Q: The target is the regulatory protein RecX from Fusobacteriaceae, or possibly one domain of it: MKRQKMKILNLKRNKLYLEDNEIIDVSPDIIYEMKLSGKEELSIEEYKRVVYLAALSKSYYLLSRRDHTSKELEKKLRMKFREKEIIKIVISVIEEKGYIDDYSYAKSFIEKSKEGRKKIEYDLRLRGINSEIIREAFEEEGNKEVPKIKRLLHKISGKPYDKKINYLLRKGFDYENIKRALNNEDEE

The starting design is a 67-residue minibinder: GFREVLLESFERLEREAREEGLEPSYFSPLLEVMEAFRAGKLTVEEAADLYFKNVGIVAEAAERARQ

Predicted structure:
Amino acid sequence: MKRQKMKILNLKRNKLYLEDNEIIDVSPDIIYEMKLSGKEELSIEEYKRVVYLAALSKSYYLLSRRDHTSKELEKKLRMKFREKEIIKIVISVIEEKGYIDDYSYAKSFIEKSKEGRKKIEYDLRLRGINSEIIREAFEEEGNKEVPKIKRLLHKISGKPYDKKINYLLRKGFDYENIKRALNNEDEE
Amino acid sequence: GFREVLLESFERLEREAREEGLEPSYFSPLLEVMEAFRAGKLTVEEAADLYFKNVGIVAEAAERARQ
Repeated sequence: MKRQKMKILNLKRNKLYLEDNEIIDVSPDIIYEMKLSGKEELSIEEYKRVVYLAALSKSYYLLSRRDHTSKELEKKLRMKFREKEIIKIVISVIEEKGYIDDYSYAKSFIEKSKEGRKKIEYDLRLRGINSEIIREAFEEEGNKEVPKIKRLLHKISGKPYDKKINYLLRKGFDYENIKRALNNEDEE
Repeated sequence: GFREVLLESFERLEREAREEGLEPSYFSPLLEVMEAFRAGKLTVEEAADLYFKNVGIVAEAAERARQ
């Protein structure tokens, strides 16, 4: 392995300015721990440790504001840091501590949504949750569509039967659950 | 999952040390962290903290061996 060093161009206002137009936000704790005041360069190992500490700090800040999926947090960190392997390590730390849990995220998303399963699955996939987790989250929720459909049916009670079905299909609801709600019998 | 990413990082450093011809005594602290982590004695965070504190040990040892 050939060692490489990174020049420090400036340190001000909690920003570490490095060569190649790289800027890393560094808290006072990171500045102290890594002895950055007055430092003219970083070894590659010191640089990696700064990135690790800074990415971890950024992760805690982002998560203090709202929940994230694993992929959402990874994407935000990759906008700020150039070390992909270090970002993966940070995600692993955050996951092990329980601050990210894609399964719990999916279940909450399903419970809060007013849409049908097909639209919910599309939205969760866009947020980076894998299909297996989505499928598992829906296994528990399977019959909860009927209550959602019944609430919507009150709003469209004057529509013809076929119009009701088409409206609910467009919202992403499953046809069998639509039929079950319309027949006034729950599976019990 | 979580553990595999960090373990791959440890294994890469060990492989690089062996390619440089370093005796294990030069990077023993890194090997001890790796083995404790494999044995489940460290959390991912604890192992990651120690990994980033010790990643320069191999590079320092290689420099000394060349002198």

How does it sit?

A: Every structure and outcome here is predicted by computation, not measured. The binder uses its first and third helices. On helix 1, Phe2, Val5 and Leu6 cover the target's stretch from Lys88 to Glu96. Helix 3 runs from the target's Val93 and Lys97, across its Tyr52, to its Arg49 and Glu45. Each design modifies the template, meaning the best design so far.

Q: Binder Val5 rests against target Lys88 and Ile89. What does Val5→Asp do?

A: It is inferior by the score. No reliable pose emerges; a charged group probably suits this greasy contact poorly.

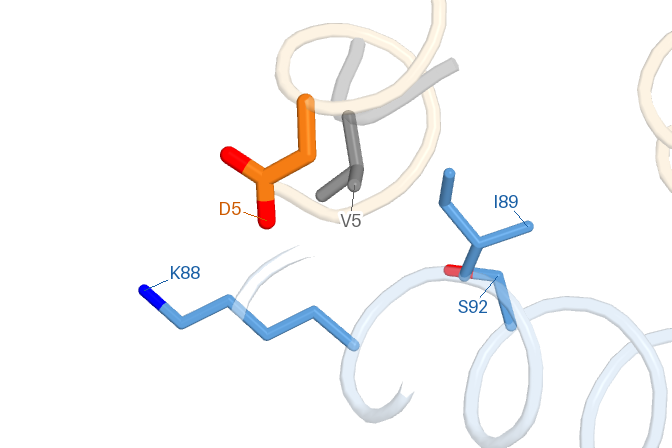
Val5→Asp, with the old side chain gray, the new one orange, and target Lys88, Ile89 and Ser92 blue. Only one of the repeated predictions is pictured each time, with dashes for its possible hydrogen bonds; a bond that most other predictions lack is treated as absent in the text.

Q: And Arg12→Lys, at a helix 1 position with no consistent target contact?

A: The score leaves it about level with the template, which stays. Lysine keeps the charge and likewise finds no regular partner.

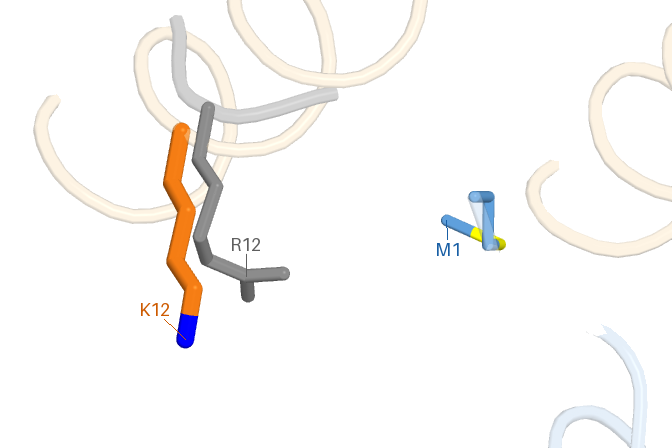
Arg12→Lys, shown with target Met1.

Q: Glu60 on helix 3 only grazes target Arg3. How about Glu60→Trp?

A: That design is inferior by the score and has no dependable pose. So faint an original contact doesn't explain the loss.

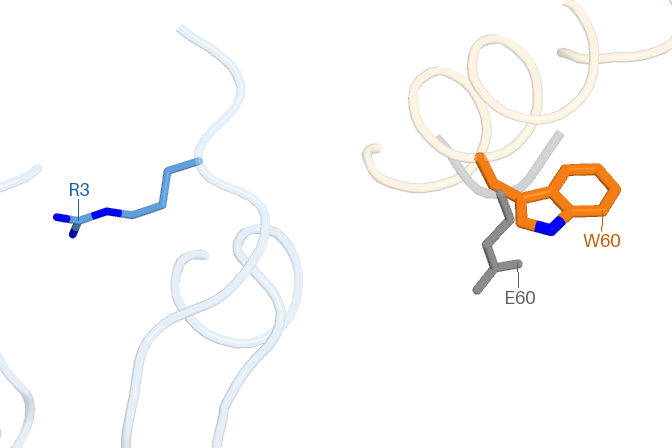
Glu60→Trp, shown with target Arg3.

Q: Glu16 on helix 1 just brushes target Met1. What comes of Glu16→Met?

A: By the score it is inferior. Its placement is uncertain, and the contacts offer no clear cause.

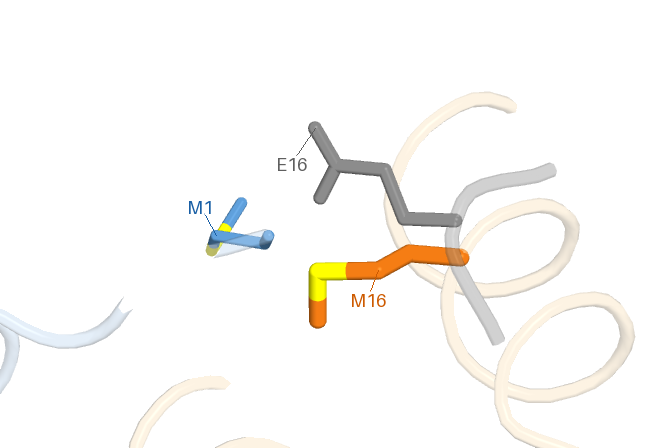
Glu16→Met laid onto the template's pose, with target Met1.

Q: Binder Phe52, on helix 3, lies against target Lys48, Arg49, Tyr52, Ile86 and Ile89. What about Phe52→Trp?

A: It is far inferior by the score. The binder has no convincing pose, plausibly because the double ring is too large for such enclosed surroundings.

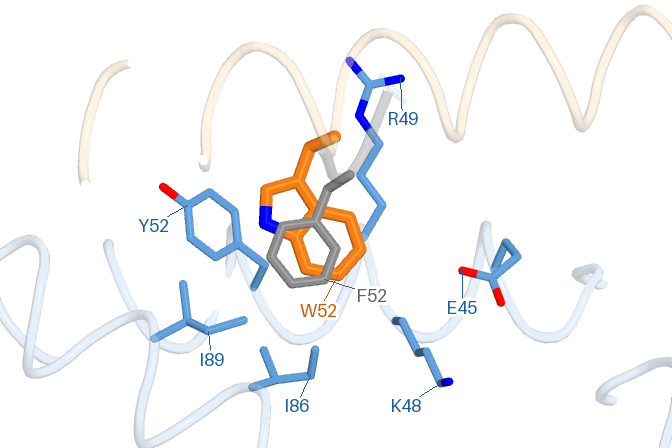
Phe52→Trp among target Lys48, Arg49, Tyr52, Ile86 and Ile89.

Q: A turn away, binder Ala48 touches target Tyr52. How does Ala48→Gln fare?

A: The score marks it inferior. With no trustworthy pose, one can only infer that a longer, polar side chain fits badly against that ring.

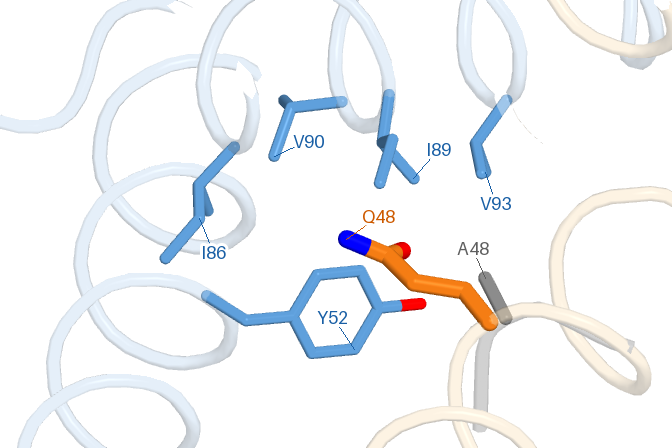
Ala48→Gln laid onto the template's pose, with target Tyr52, Ile86, Ile89, Val90 and Val93.

Q: The binder's Glu45, also on helix 3, contacts target Val93 and forms a salt bridge with Lys97. And Glu45→Leu?

A: This is inferior by the score, with an unsettled pose. Leucine cannot pair with lysine's charge, which may account for it.

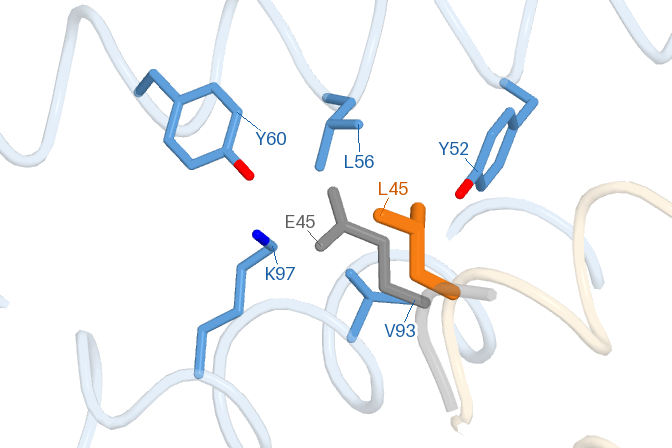
Binder Glu45→Leu, with target Tyr52, Leu56, Tyr60, Val93 and Lys97.

Q: Back at binder Phe52, amid the target's basic side chains, tyrosine and isoleucines, what does Phe52→Tyr give?

A: A design inferior by the score, though less so than with tryptophan. It cannot be placed reliably. Tyrosine retains the ring's bulk and adds a hydroxyl that may be awkward to bury.

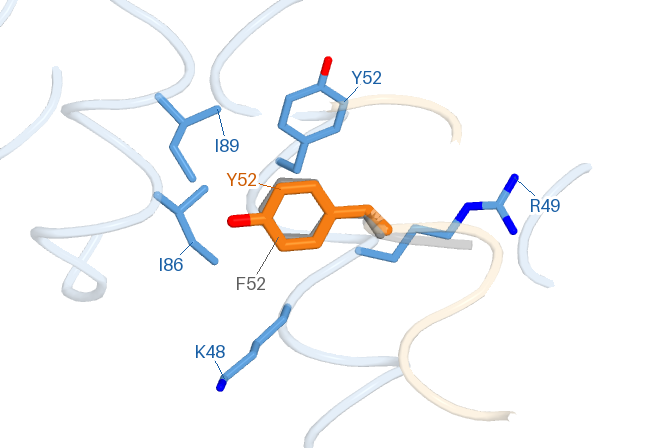
Binder Phe52→Tyr, with target Lys48, Arg49, Tyr52, Ile86 and Ile89.

Q: Val55 on helix 3 leans on the target's Glu45. What happens with Val55→Arg?

A: It comes out inferior by the score, without a clear pose. Arginine could pair with glutamate in principle, but its length and the nearby target Lys48 and Arg49 may count against it.

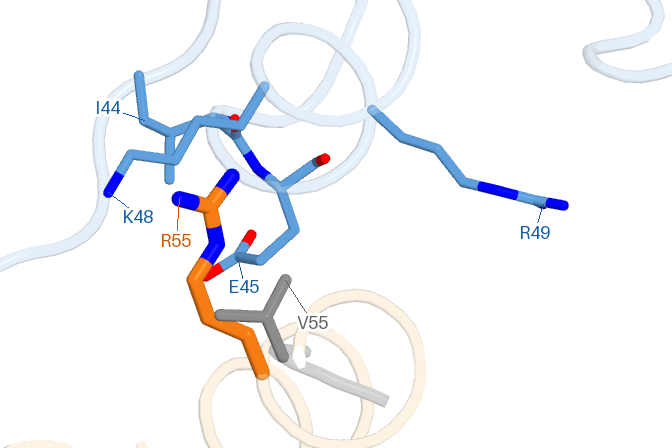
Val55→Arg laid onto the template's pose, with target Ile44, Glu45, Lys48 and Arg49.

Q: What about Glu16→Arg, where the binder skims target Met1?

A: Like methionine, arginine is inferior by the score and leaves the pose in doubt. Both remove a negative charge, which might matter at a distance beside a lysine- and arginine-rich surface.

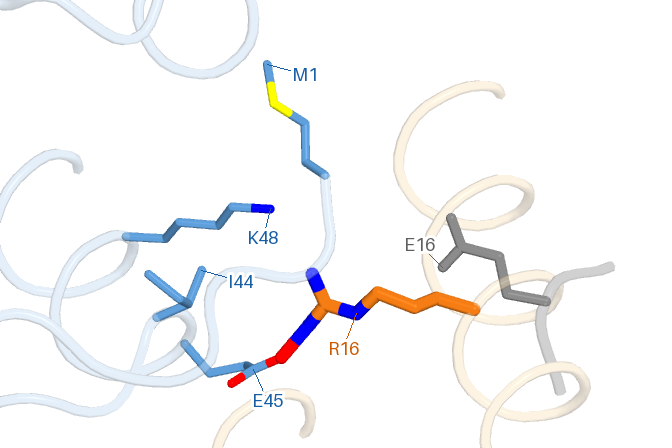
Glu16→Arg, with target Met1, Ile44, Glu45 and Lys48.

Q: And Phe52→Val, replacing the binder ring that reaches from target Lys48 to Ile89?

A: This design is superior by the score and becomes the template. Valine touches just target Arg49 and Tyr52. Binder Tyr51 gains a hydrogen bond to target Glu85 and contact with Ile89, which binder Val5 gives up. Binder Glu45 adds a backbone hydrogen bond with target Glu96. Since all three aromatic residues do worse, a smaller side chain probably lets the helix seat better.

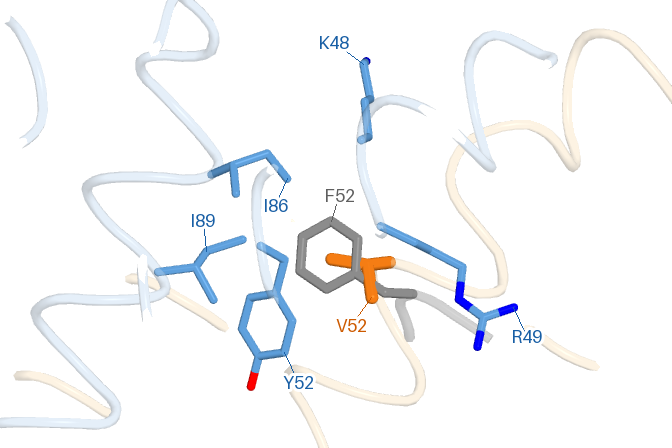
Phe52→Val, with target Lys48, Arg49, Tyr52, Ile86 and Ile89.

Q: With helix 3's Tyr51 now on target Glu85 and Ile89, what does Tyr51→Trp do?

A: It is inferior to the new template by the score. Tryptophan lies against target Glu85, Ile86 and Ile89 but lacks the hydrogen bond, a possible cause. Elsewhere, helix 3 trades packing on target Lys97 and Glu45 for packing on Lys48 and Ile44.

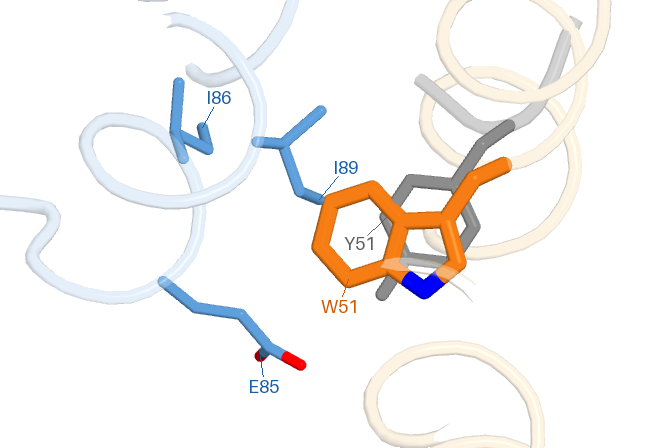
Tyr51→Trp, with target Glu85, Ile86 and Ile89.

Q: Binder Val5 now contacts only target Lys88. How does Val5→Leu compare?

A: By the score it is far inferior, and no credible pose appears. Aspartate also lost here, so valine's compact, nonpolar shape may be what fits.

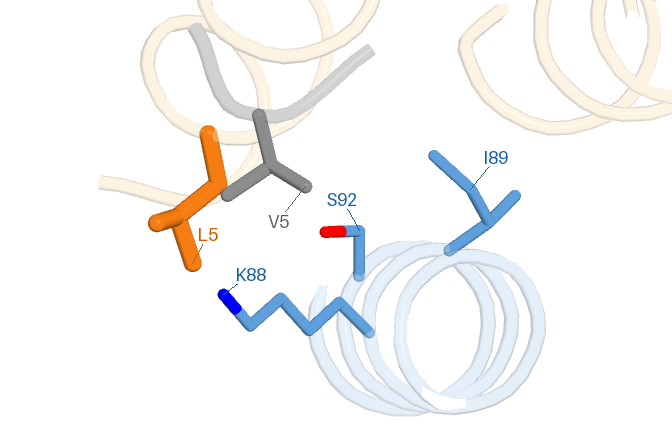
Val5→Leu, with target Lys88, Ile89 and Ser92.

Q: Phe2, at the start of helix 1, covers target Ser92, Glu95 and Glu96. What of Phe2→Pro?

A: It is superior by the score, so Pro2 joins Val52 in the template. Proline keeps those partners and makes a backbone hydrogen bond with Ser92. Binder Ser9 reaches target Ile89, and binder Asp49 forms a salt bridge with target Arg49. However, binder Arg12 nears the like-charged target Lys88, binder Tyr51 loses its hydrogen bond, and target Tyr52 loses its bond to binder Asp49 and its packing with Val52. Proline often suits a helix's first turn, which may tip the balance.

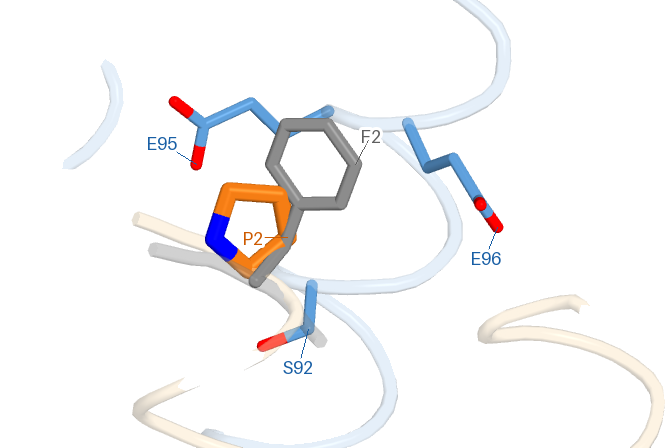
Phe2→Pro, with target Ser92, Glu95 and Glu96.

Q: Ala59 on helix 3 makes glancing contact with target Met1, Gln4 and Ile44. And Ala59→Tyr?

A: The result is far inferior by the score. Tyrosine settles on target Lys48, while binder Val52 leaves that lysine for target Tyr52. The large ring may be nudging the helix out of position.

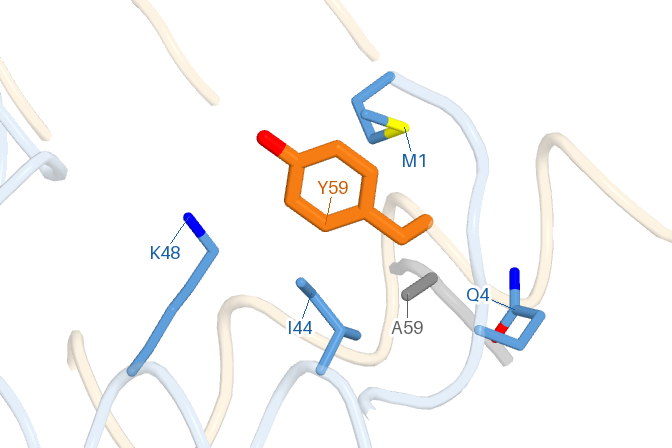
Ala59→Tyr, with target Met1, Gln4, Ile44 and Lys48.

Q: In the template, binder Val52 touches target Lys48 and Arg49. What does Val52→Leu bring?

A: A design far superior by the score, which becomes the template. Leucine holds both contacts and also reaches target Tyr52. Binder Tyr51 regains its hydrogen bond to target Glu85, and binder Arg3 forms a salt bridge with target Glu96. Binder Ser9 leaves target Ile89, and binder Arg12 no longer sits close to target Lys88. Leucine seems to offer more reach than valine without an aromatic ring's bulk.

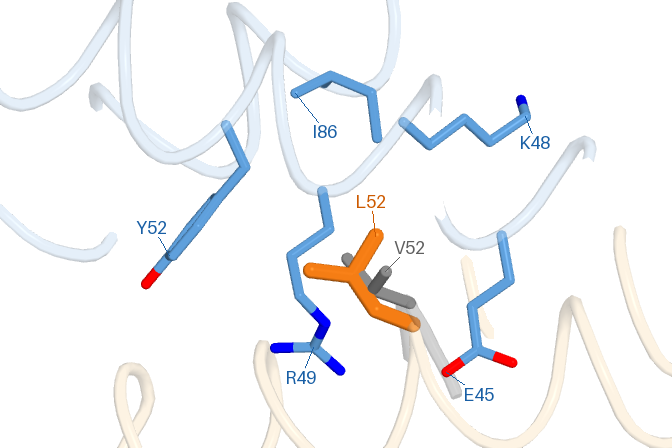
Val52→Leu, with target Glu45, Lys48, Arg49, Tyr52 and Ile86.

Q: Which design is best overall?

A: The one carrying Phe2→Pro/Phe52→Leu, far superior to the start by the score and with a confidently predicted interface: GPREVLLESFERLEREAREEGLEPSYFSPLLEVMEAFRAGKLTVEEAADLYLKNVGIVAEAAERARQ

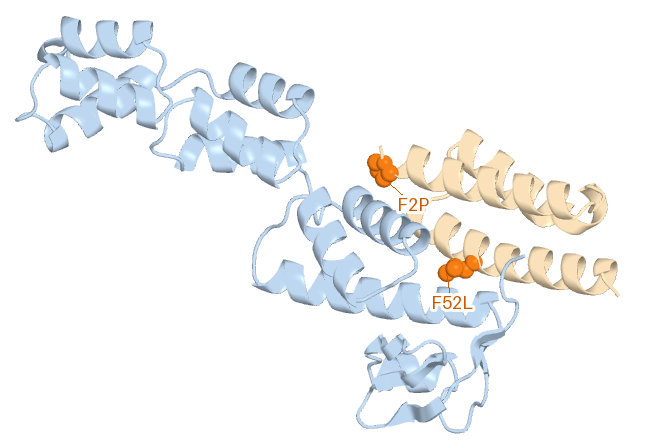
The final complex, with the target pale blue, the binder pale orange, and the binder's Pro2 and Leu52 side chains as orange spheres.

Q: What does this target want from a binder?

A: The predictions favor a medium aliphatic side chain at binder position 52, with leucine the best tried, against target Lys48, Arg49 and Tyr52. Around it they favor a tyrosine at 51 bonding to target Glu85, and small residues at 48, 55 and 59. On helix 1 they prefer Pro2 and Val5. Binder Leu6 and Val44, never varied, supply packing on target Ile89 and Val93 respectively.

Complementary charges surround this modelled core: binder Arg3, Arg12, Glu45 and Asp49 pair with target Glu96, Glu85, Lys97 and Arg49, in that order. The predictions disfavor aromatic rings at binder position 52, larger side chains at 5, 48, 51, 55 and 59, and the tested replacements of the binder's glutamates at 16, 45 and 60.